The target was a bacterial [ribosomal protein bS18]-alanine N-acetyltransferase: MNYLLRPMTVEDIMQVVEIEKQSFSTPWSSYAFHCELADNEFAHYLIVTSEESPQKVLGYGGMWIILDEVHITNIAIAPQYRGQKLGEFLLAGMLALALQKKAARITLEVRASNTRAQKLYRKMGFKPAGVRPGYYADTNEDALIMWKELQE

The starting design, the first baseline, was a 91-residue minibinder: GIEELAEKLVRQLREIEKELSKVSGKKEKQKILDKADRYVEGFVRSAKRLGADNDTIDDYLEKVFKRILELFKKGKREIIRVVVLLAKRFR

Predicted complex (target, then binder):
Amino acid sequence: MNYLLRPMTVEDIMQVVEIEKQSFSTPWSSYAFHCELADNEFAHYLIVTSEESPQKVLGYGGMWIILDEVHITNIAIAPQYRGQKLGEFLLAGMLALALQKKAARITLEVRASNTRAQKLYRKMGFKPAGVRPGYYADTNEDALIMWKELQE
Amino acid sequence: GIEELAEKLVRQLREIEKELSKVSGKKEKQKILDKADRYVEGFVRSAKRLGADNDTIDDYLEKVFKRILELFKKGKREIIRVVVLLAKRFR
């Protein structure tokens, strides 16, 4: 199966919200995604899809690009497509877009308990840079802050 | 009301920017950033005590964060990083 990345559109939002509900304890609403696409000049969202079914959302990732810094907002793969390196594929595309926009660095937050995601981020060149205690309100779990330099 | 709490939060975050501009040390900057976290937590707690639901609180936080980003979108990297982290935490 050949996977593709493309910009998110409003037609994708219903499928994206389904993945949100399956991925996060406090998922974004359809309205929140509409606002991101219509009104947030900093926001960039990508869809993972396939050549065979280009309208089917397999995963999505979002980020805000402000000045020369990128702040990842969401990365999620539909549960039935996990374990196929689609998270890595999506993150590579987000990094490529960040480079195309001439960003100097990119950052994200990840749960301290999410060692699988942390391993992926380290593989992709992100490094730990700090901790935010109690950042995730649902479990009062700490966030690990990670940064990747994009230029040298 | 909650509008007054939101206006107070805007003033508090503007003060955070001023404090960040006066210090150069990493530890001093971190203390100021921790204060910013506490200001937003205080807003959320106070709004809940007034009976606001989560959607109303999120709407006001979005308005506050957009106002701060608009005020500092040129050359204010430190406050931009703070505001973005706060926005992602409280969505």
């Amino acid at each position: 199966m050949n996977y593709l990345l493309r910009p998110m559109t409003v037609e994708d939002i219903m499928q994206v919200v389904e993945i949100e509900k399956q991925s996060f304890s406090t998922p974004w609403s359809s309205y929140a995604f509409h606002c991101e696409l219509a009104d947030n000049e900093f926001a960039h969202y990508l869809i993972v899809t396939s050549e065979e079914s280009p309208q089917k959302v397999l995963g999505y990732g979002g980020m805000w690009i402000i000045l020369d810094e990128v702040h990842i907002t969401n990365i999620a793969i539909a549960p039935q497509y996990r374990g196929q390196k689609l998270g890595e594929f999506l993150l590579a595309g987000m990094l490529a877009l960040a480079l195309q926009k001439k960003a100097a660095r990119i950052t994200l937050e990840v749960r301290a308990s999410n060692t699988r995601a942390q391993k992926l981020y380290r593989k992709m060149g992100f490094k730990p840079a700090g901790v935010r205690p109690g950042y995730y309100a649902d479990t009062n779990e700490d966030a690990l802050i990670m940064w990747k330099e994009l230029q040298e | 009301g909650i509008e007054e709490l939101a206006e107070k939060l805007v003033r508090q975050l503007r003060e955070i920017e001023k404090e960040l501009s006066k210090v150069s040390g990493k530890k001093e900057k971190q203390k100021i950033l921790d204060k910013a976290d506490r200001y937003v937590e205080g807003f959320v707690r106070s709004a809940k005590r007034l009976g606001a639901d989560n959607d109303t609180i999120d709407d006001y936080l979005e308005k506050v964060f957009k106002r701060i980003l608009e005020l500092f979108k040129k050359g204010k990297r430190e406050i931009i990083r703070v505001v973005v982290l706060l926005a992602k935490r409280f969505r």

The site spanned target strands bearing the hydrophobic Trp64 and Ile66 and the acidic Glu69 and Glu109, along with loops bearing Trp28, Phe42 and Tyr135. The binder lay against it mainly through helix 4, with helix 3 alongside. All structures and binding effects described here were predicted by computation, and none was measured.

## Leu69Tyr, Arg81His and Lys88Met

Binder Leu69, in helix 3, rested on target Phe42. In helix 4, Arg81 and Lys88 formed salt bridges with target Glu69 and Glu109, respectively. Replacing all three decreased predicted affinity, and the mutant could not be placed reliably. Loss of the charge pairs was a plausible cause, although the substitutions were not separated.

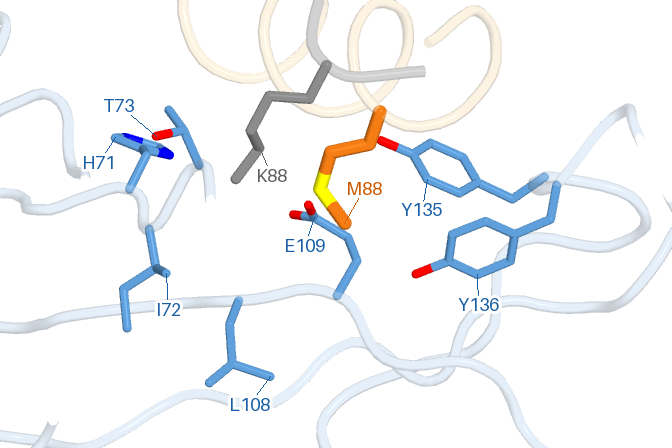
Lys88Met is overlaid on the earlier pose, with the old side chain gray, the new one orange, and target residues including Thr73 and Glu109 blue. The close-ups each come from a single predicted structure, whose polar contacts are dashed; only those that persist from model to model count as bonds in the text.

## Asp37Lys, Arg77Ser and Lys88Arg

Binder Asp37 grazed target Arg132, Arg77 paired with target Asp68 and Glu69, and Lys88 paired with target Glu109. Predicted affinity fell, and no dependable pose emerged. Serine could not keep the salt bridges of Arg77, and Lys37 may have repelled target Arg132, but no single substitution could be blamed.

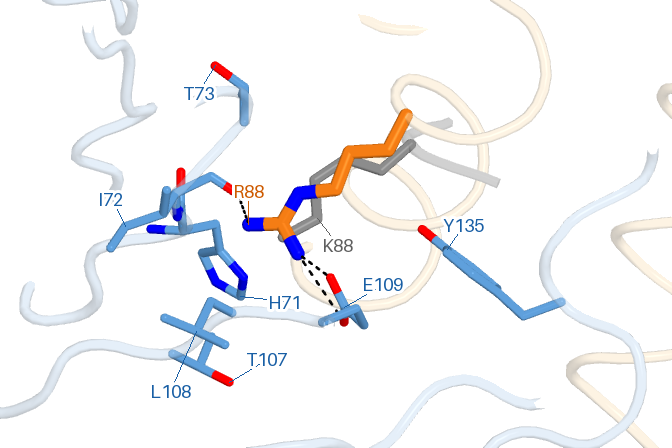
Lys88Arg is shown near target Ile72, Thr73 and Glu109.

## Arg89Gly

In helix 4, Arg89 lay against target Tyr135 and hydrogen-bonded to it through both side chain and backbone. Glycine lowered predicted affinity and left the binding mode uncertain. Removing the side chain probably cost that grip and may also have loosened the helix.

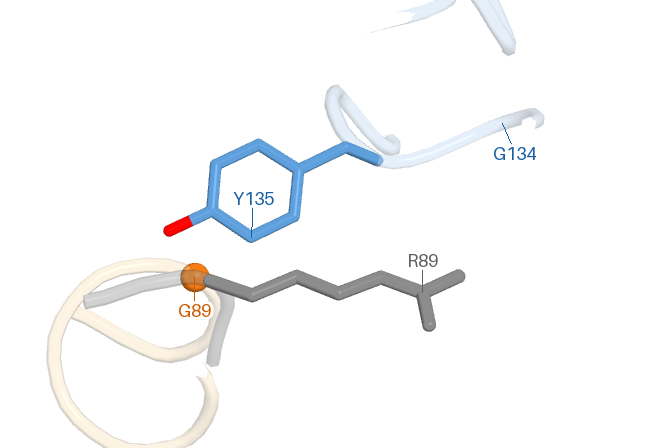
Arg89Gly is shown beside target Gly134 and Tyr135.

## Gln30Trp and Leu33Gly

Both Gln30 and Leu33, in binder helix 2, only brushed target Arg132. The mutant lost predicted affinity and had no convincing pose. Such marginal contacts did not explain the loss, though glycine may have destabilized the helix.

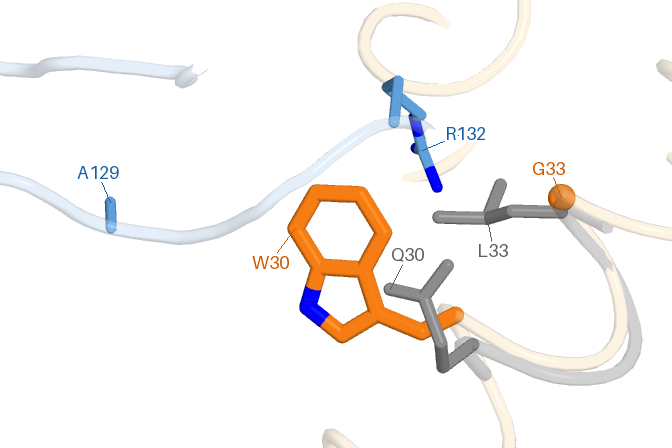
Gln30Trp and Leu33Gly are overlaid on the earlier pose near target Ala129 and Arg132.

## Asp34His and Arg77Tyr

Asp34 in helix 2 had no steady target partner, whereas Arg77 in helix 4 bridged to target Asp68 and Glu69. A decrease in predicted affinity followed, with the complex poorly defined. Tyrosine, like serine before it, offered this acidic patch no positive charge, a likely cost although neither was tested alone.

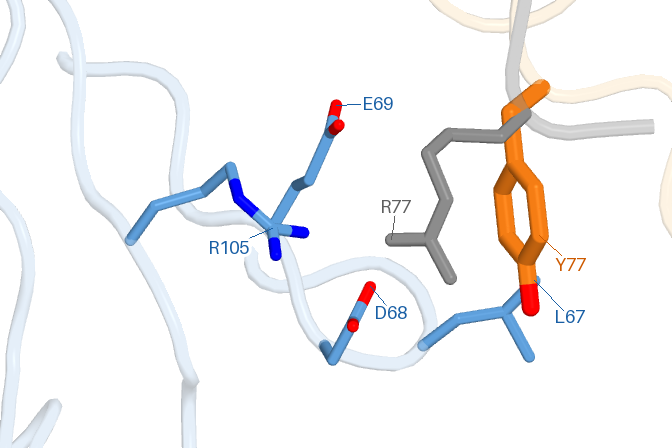
Arg77Tyr is shown with target Leu67, Asp68, Glu69 and Arg105.

## Arg81Tyr

Binder Arg81 paired with target Glu69 and leaned on target Trp147, close to the like charge of target Arg105. With tyrosine, predicted affinity decreased, and no new contacts could be assigned with confidence. The salt bridge was apparently worth more than an aromatic ring or relief from repulsion.

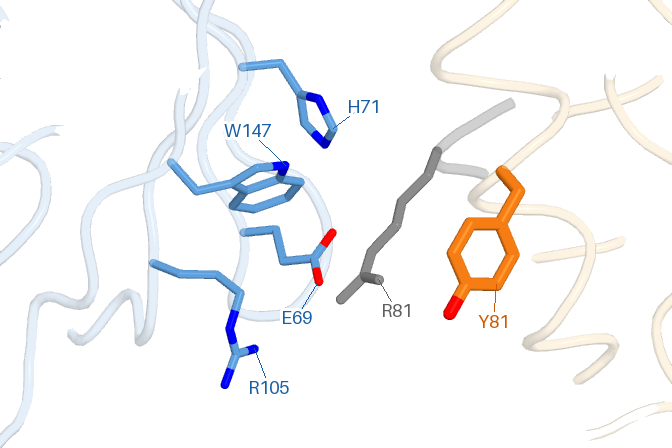
Arg81Tyr is overlaid on the earlier pose near target Glu69, Arg105 and Trp147.

## Arg89Trp

This substitution put a large ring where binder Arg89 had held target Tyr135. Predicted affinity dropped, and the mutant's placement was doubtful. Since neither glycine nor tryptophan served, the position probably depended on arginine's reach and hydrogen bonding more than on bulk.

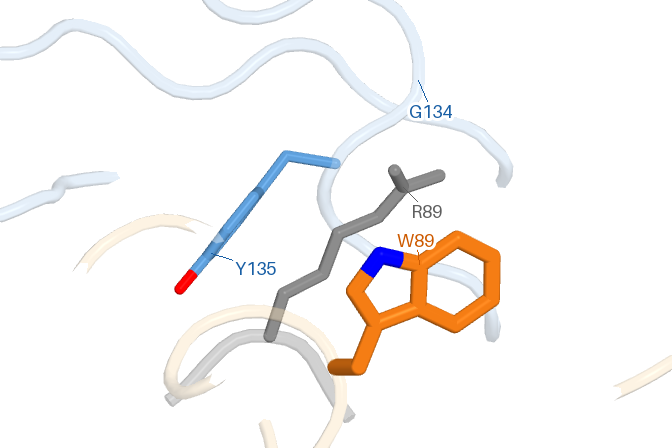
Arg89Trp is overlaid on the earlier pose beside target Gly134 and Tyr135.

## Lys88Arg

Binder Lys88 paired with target Glu109, touched target Thr73 and donated a hydrogen bond to the backbone of target Ile72. Arginine alone decreased predicted affinity and gave no trustworthy pose. Because the charge was preserved, the result suggested that lysine's compact ammonium group fitted where a broad guanidinium group did not.

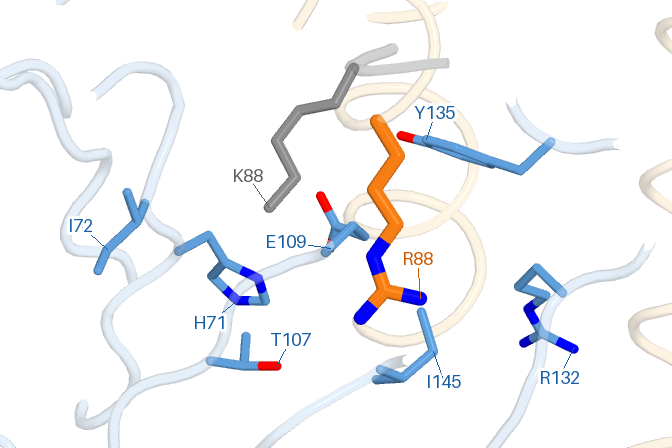
Lys88Arg is overlaid on the earlier pose near target His71, Ile72 and Glu109.

## Asp58Arg

Asp58, in helix 3 of the still unchanged baseline, made no steady target contact. Arginine produced a large increase in predicted affinity, and this mutant became the baseline.

Arg58 lay against target Trp28. Elsewhere, binder Asp55 gained contacts with target Ser29 and Tyr31, and binder Glu41 paired with target Arg132, while binder Ile80 left target Leu67. The long cationic side chain likely suited the tryptophan ring and helped seat helix 3.

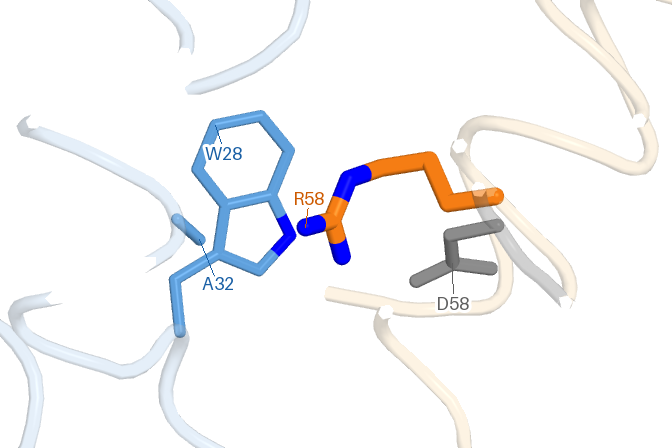
Asp58Arg is shown near target Trp28 and Ala32, with the old binder overlaid on the new pose.

## Glu62Ala

Glu62 in helix 3 touched target Trp64 but sat near the like charge of target Glu36. Alanine reduced predicted affinity and was not kept.

Ala62 had no steady partner, binder Phe65 lost target Phe42 and Trp64, and binder Glu41 lost its salt bridge. These losses apparently outweighed any relief from repulsion and the gains elsewhere, such as binder Leu69 reaching target Trp64.

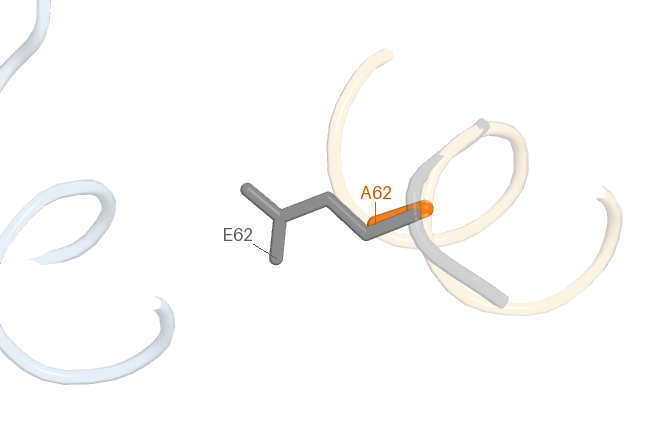
Glu62Ala is shown with the old binder overlaid on the new pose and no target residue close enough to draw.

## Glu62Ala, Phe65Val and Leu86Phe

In the baseline, Glu62 touched target Trp64, its helix 3 neighbor Phe65 covered target Phe42, Trp64 and Ile66, and Leu86 in helix 4 grazed target Arg132. Together the substitutions increased predicted affinity, and all three were carried forward.

Here Ala62 did contact target Trp64, Val65 retained target Phe42 and Ile66, and Phe86 met target Arg132. Binder Arg89 gained a hydrogen bond to the backbone of target Gly134, although binder Glu41 again lost its salt bridge. Since alanine alone had been unfavorable, its context evidently mattered. Perhaps the smaller valine let helix 3 settle closer, but Phe86 could also have contributed.

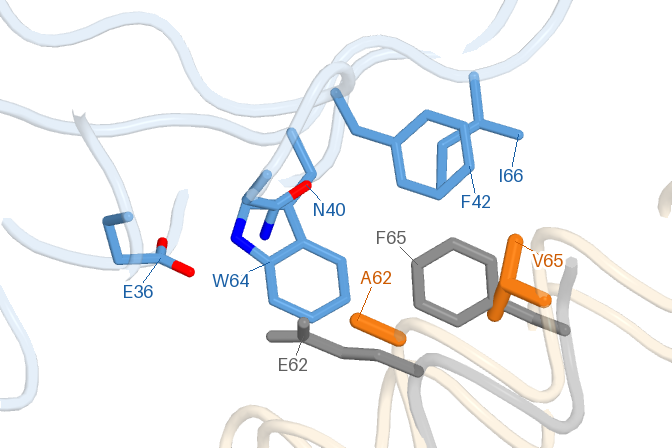
Phe65Val and Glu62Ala are shown near target Glu36, Phe42, Trp64 and Ile66.

## Asp59Arg and Phe90Leu

Asp59 in helix 3 lacked a steady partner, while Phe90, in the binder's terminal loop, hydrogen-bonded through its backbone to target Trp28. Predicted affinity rose, making this mutant the baseline.

Arg59 rested on target Cys35 and formed a salt bridge with target Asp39, and Leu90 kept the backbone bond. Binder Arg91 gained packing against target Thr26, while Phe86 lost its contact with target Arg132. The new charge pair offered the likeliest explanation, though neither substitution was isolated.

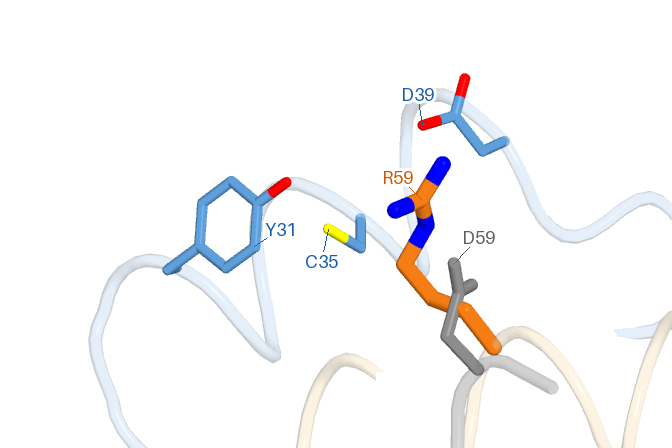
Asp59Arg is shown with target Tyr31, Cys35 and Asp39.

## Lys66Thr

Lys66 in helix 3 formed a salt bridge with target Glu41. Predicted affinity was essentially unchanged by threonine, and the baseline kept lysine. Thr66 only skimmed target Glu41 and Phe42, suggesting that this salt bridge added little, as is common for charge pairs exposed to water.

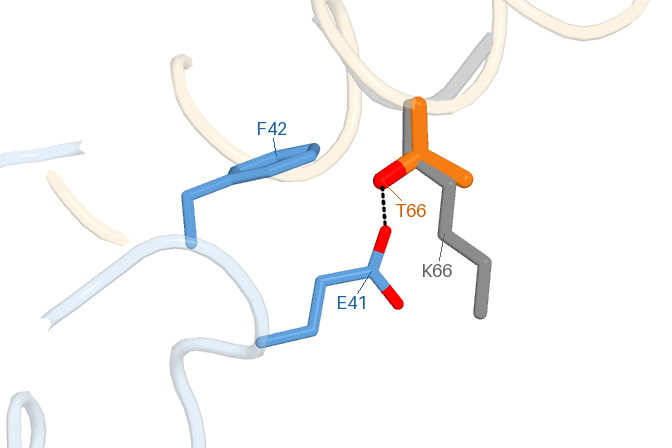
Lys66Thr is shown beside target Glu41 and Phe42.

## Arg91Leu

The binder's last residue, Arg91, paired with target Glu20, nestled against target Phe24, Thr26 and Trp28, and hydrogen-bonded to the backbone of target Thr73. Predicted affinity declined with leucine. Leu91 still touched target Thr26, Trp28 and Thr73, but the salt bridge, side-chain hydrogen bond and contact with target Phe24 were gone. This pocket seemed to need a charged tip as well as a hydrocarbon stem.

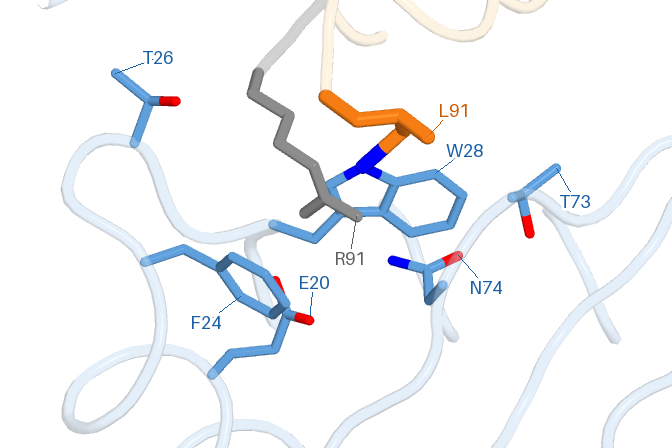
Arg91Leu is shown among target Glu20, Phe24, Thr26, Trp28 and Thr73.

## Asp55Ser and Lys88Glu

Asp55 in helix 3 hydrogen-bonded to target Ser29 and touched target Tyr31 and Ala32. Binder Lys88 lay on target His71 and Thr73 and paired with target Glu109. The double substitution decreased predicted affinity. Ser55 retained only target Ala32, and Glu88 brought a negative charge next to target Glu109. That repulsion was a likely cause, possibly compounded by the losses at position 55.

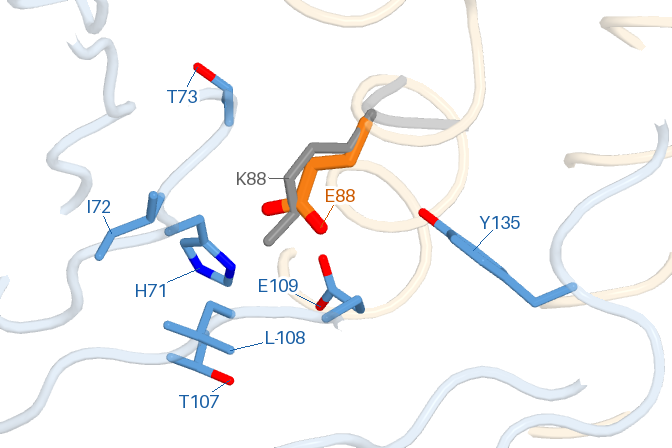
Lys88Glu is shown near target His71, Thr73 and Glu109.

## The final design and the target's preferences

The best design carried Asp58Arg, Asp59Arg, Glu62Ala, Phe65Val, Leu86Phe and Phe90Leu. It had a confidently modelled interface and far higher predicted affinity than the start.

Its sequence was: GIEELAEKLVRQLREIEKELSKVSGKKEKQKILDKADRYVEGFVRSAKRLGADNDTIRRYLAKVVKRILELFKKGKREIIRVVVLFAKRLR

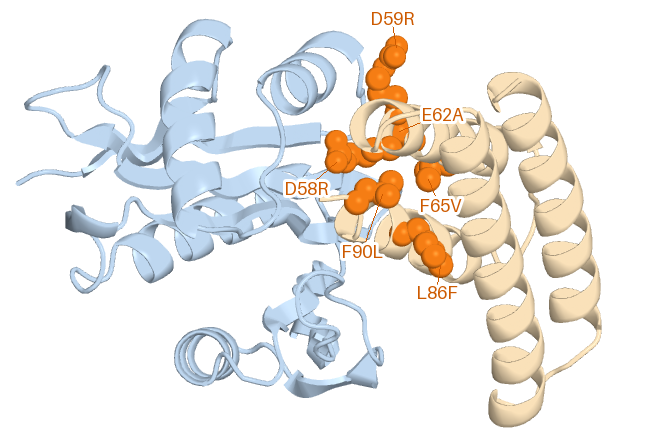
The final complex is shown with the target pale blue, the binder pale orange, and side chains that differ from the start as orange spheres.

The predictions favored positive side chains along binder helix 4 and its tail: Arg77 for target Asp68, Arg81 for target Glu69, lysine specifically at 88 for target Glu109, Arg89 for the backbone of target Gly134 and Tyr135, and Arg91 for target Glu20. On helix 3, they favored arginine at 58 against target Trp28, the clearest single gain, and probably arginine at 59 beside target Asp39. Nonpolar binder residues at 62, 65, 69, 80, 84 and 87 covered the patch formed by target Phe42, Trp64 and Ile66.

The predictions disfavored mutants that removed or reversed the positive charges of helix 4 and its tail, introduced glycine into a helix, or shortened position 62 alone. Position 66, by contrast, tolerated the loss of its salt bridge.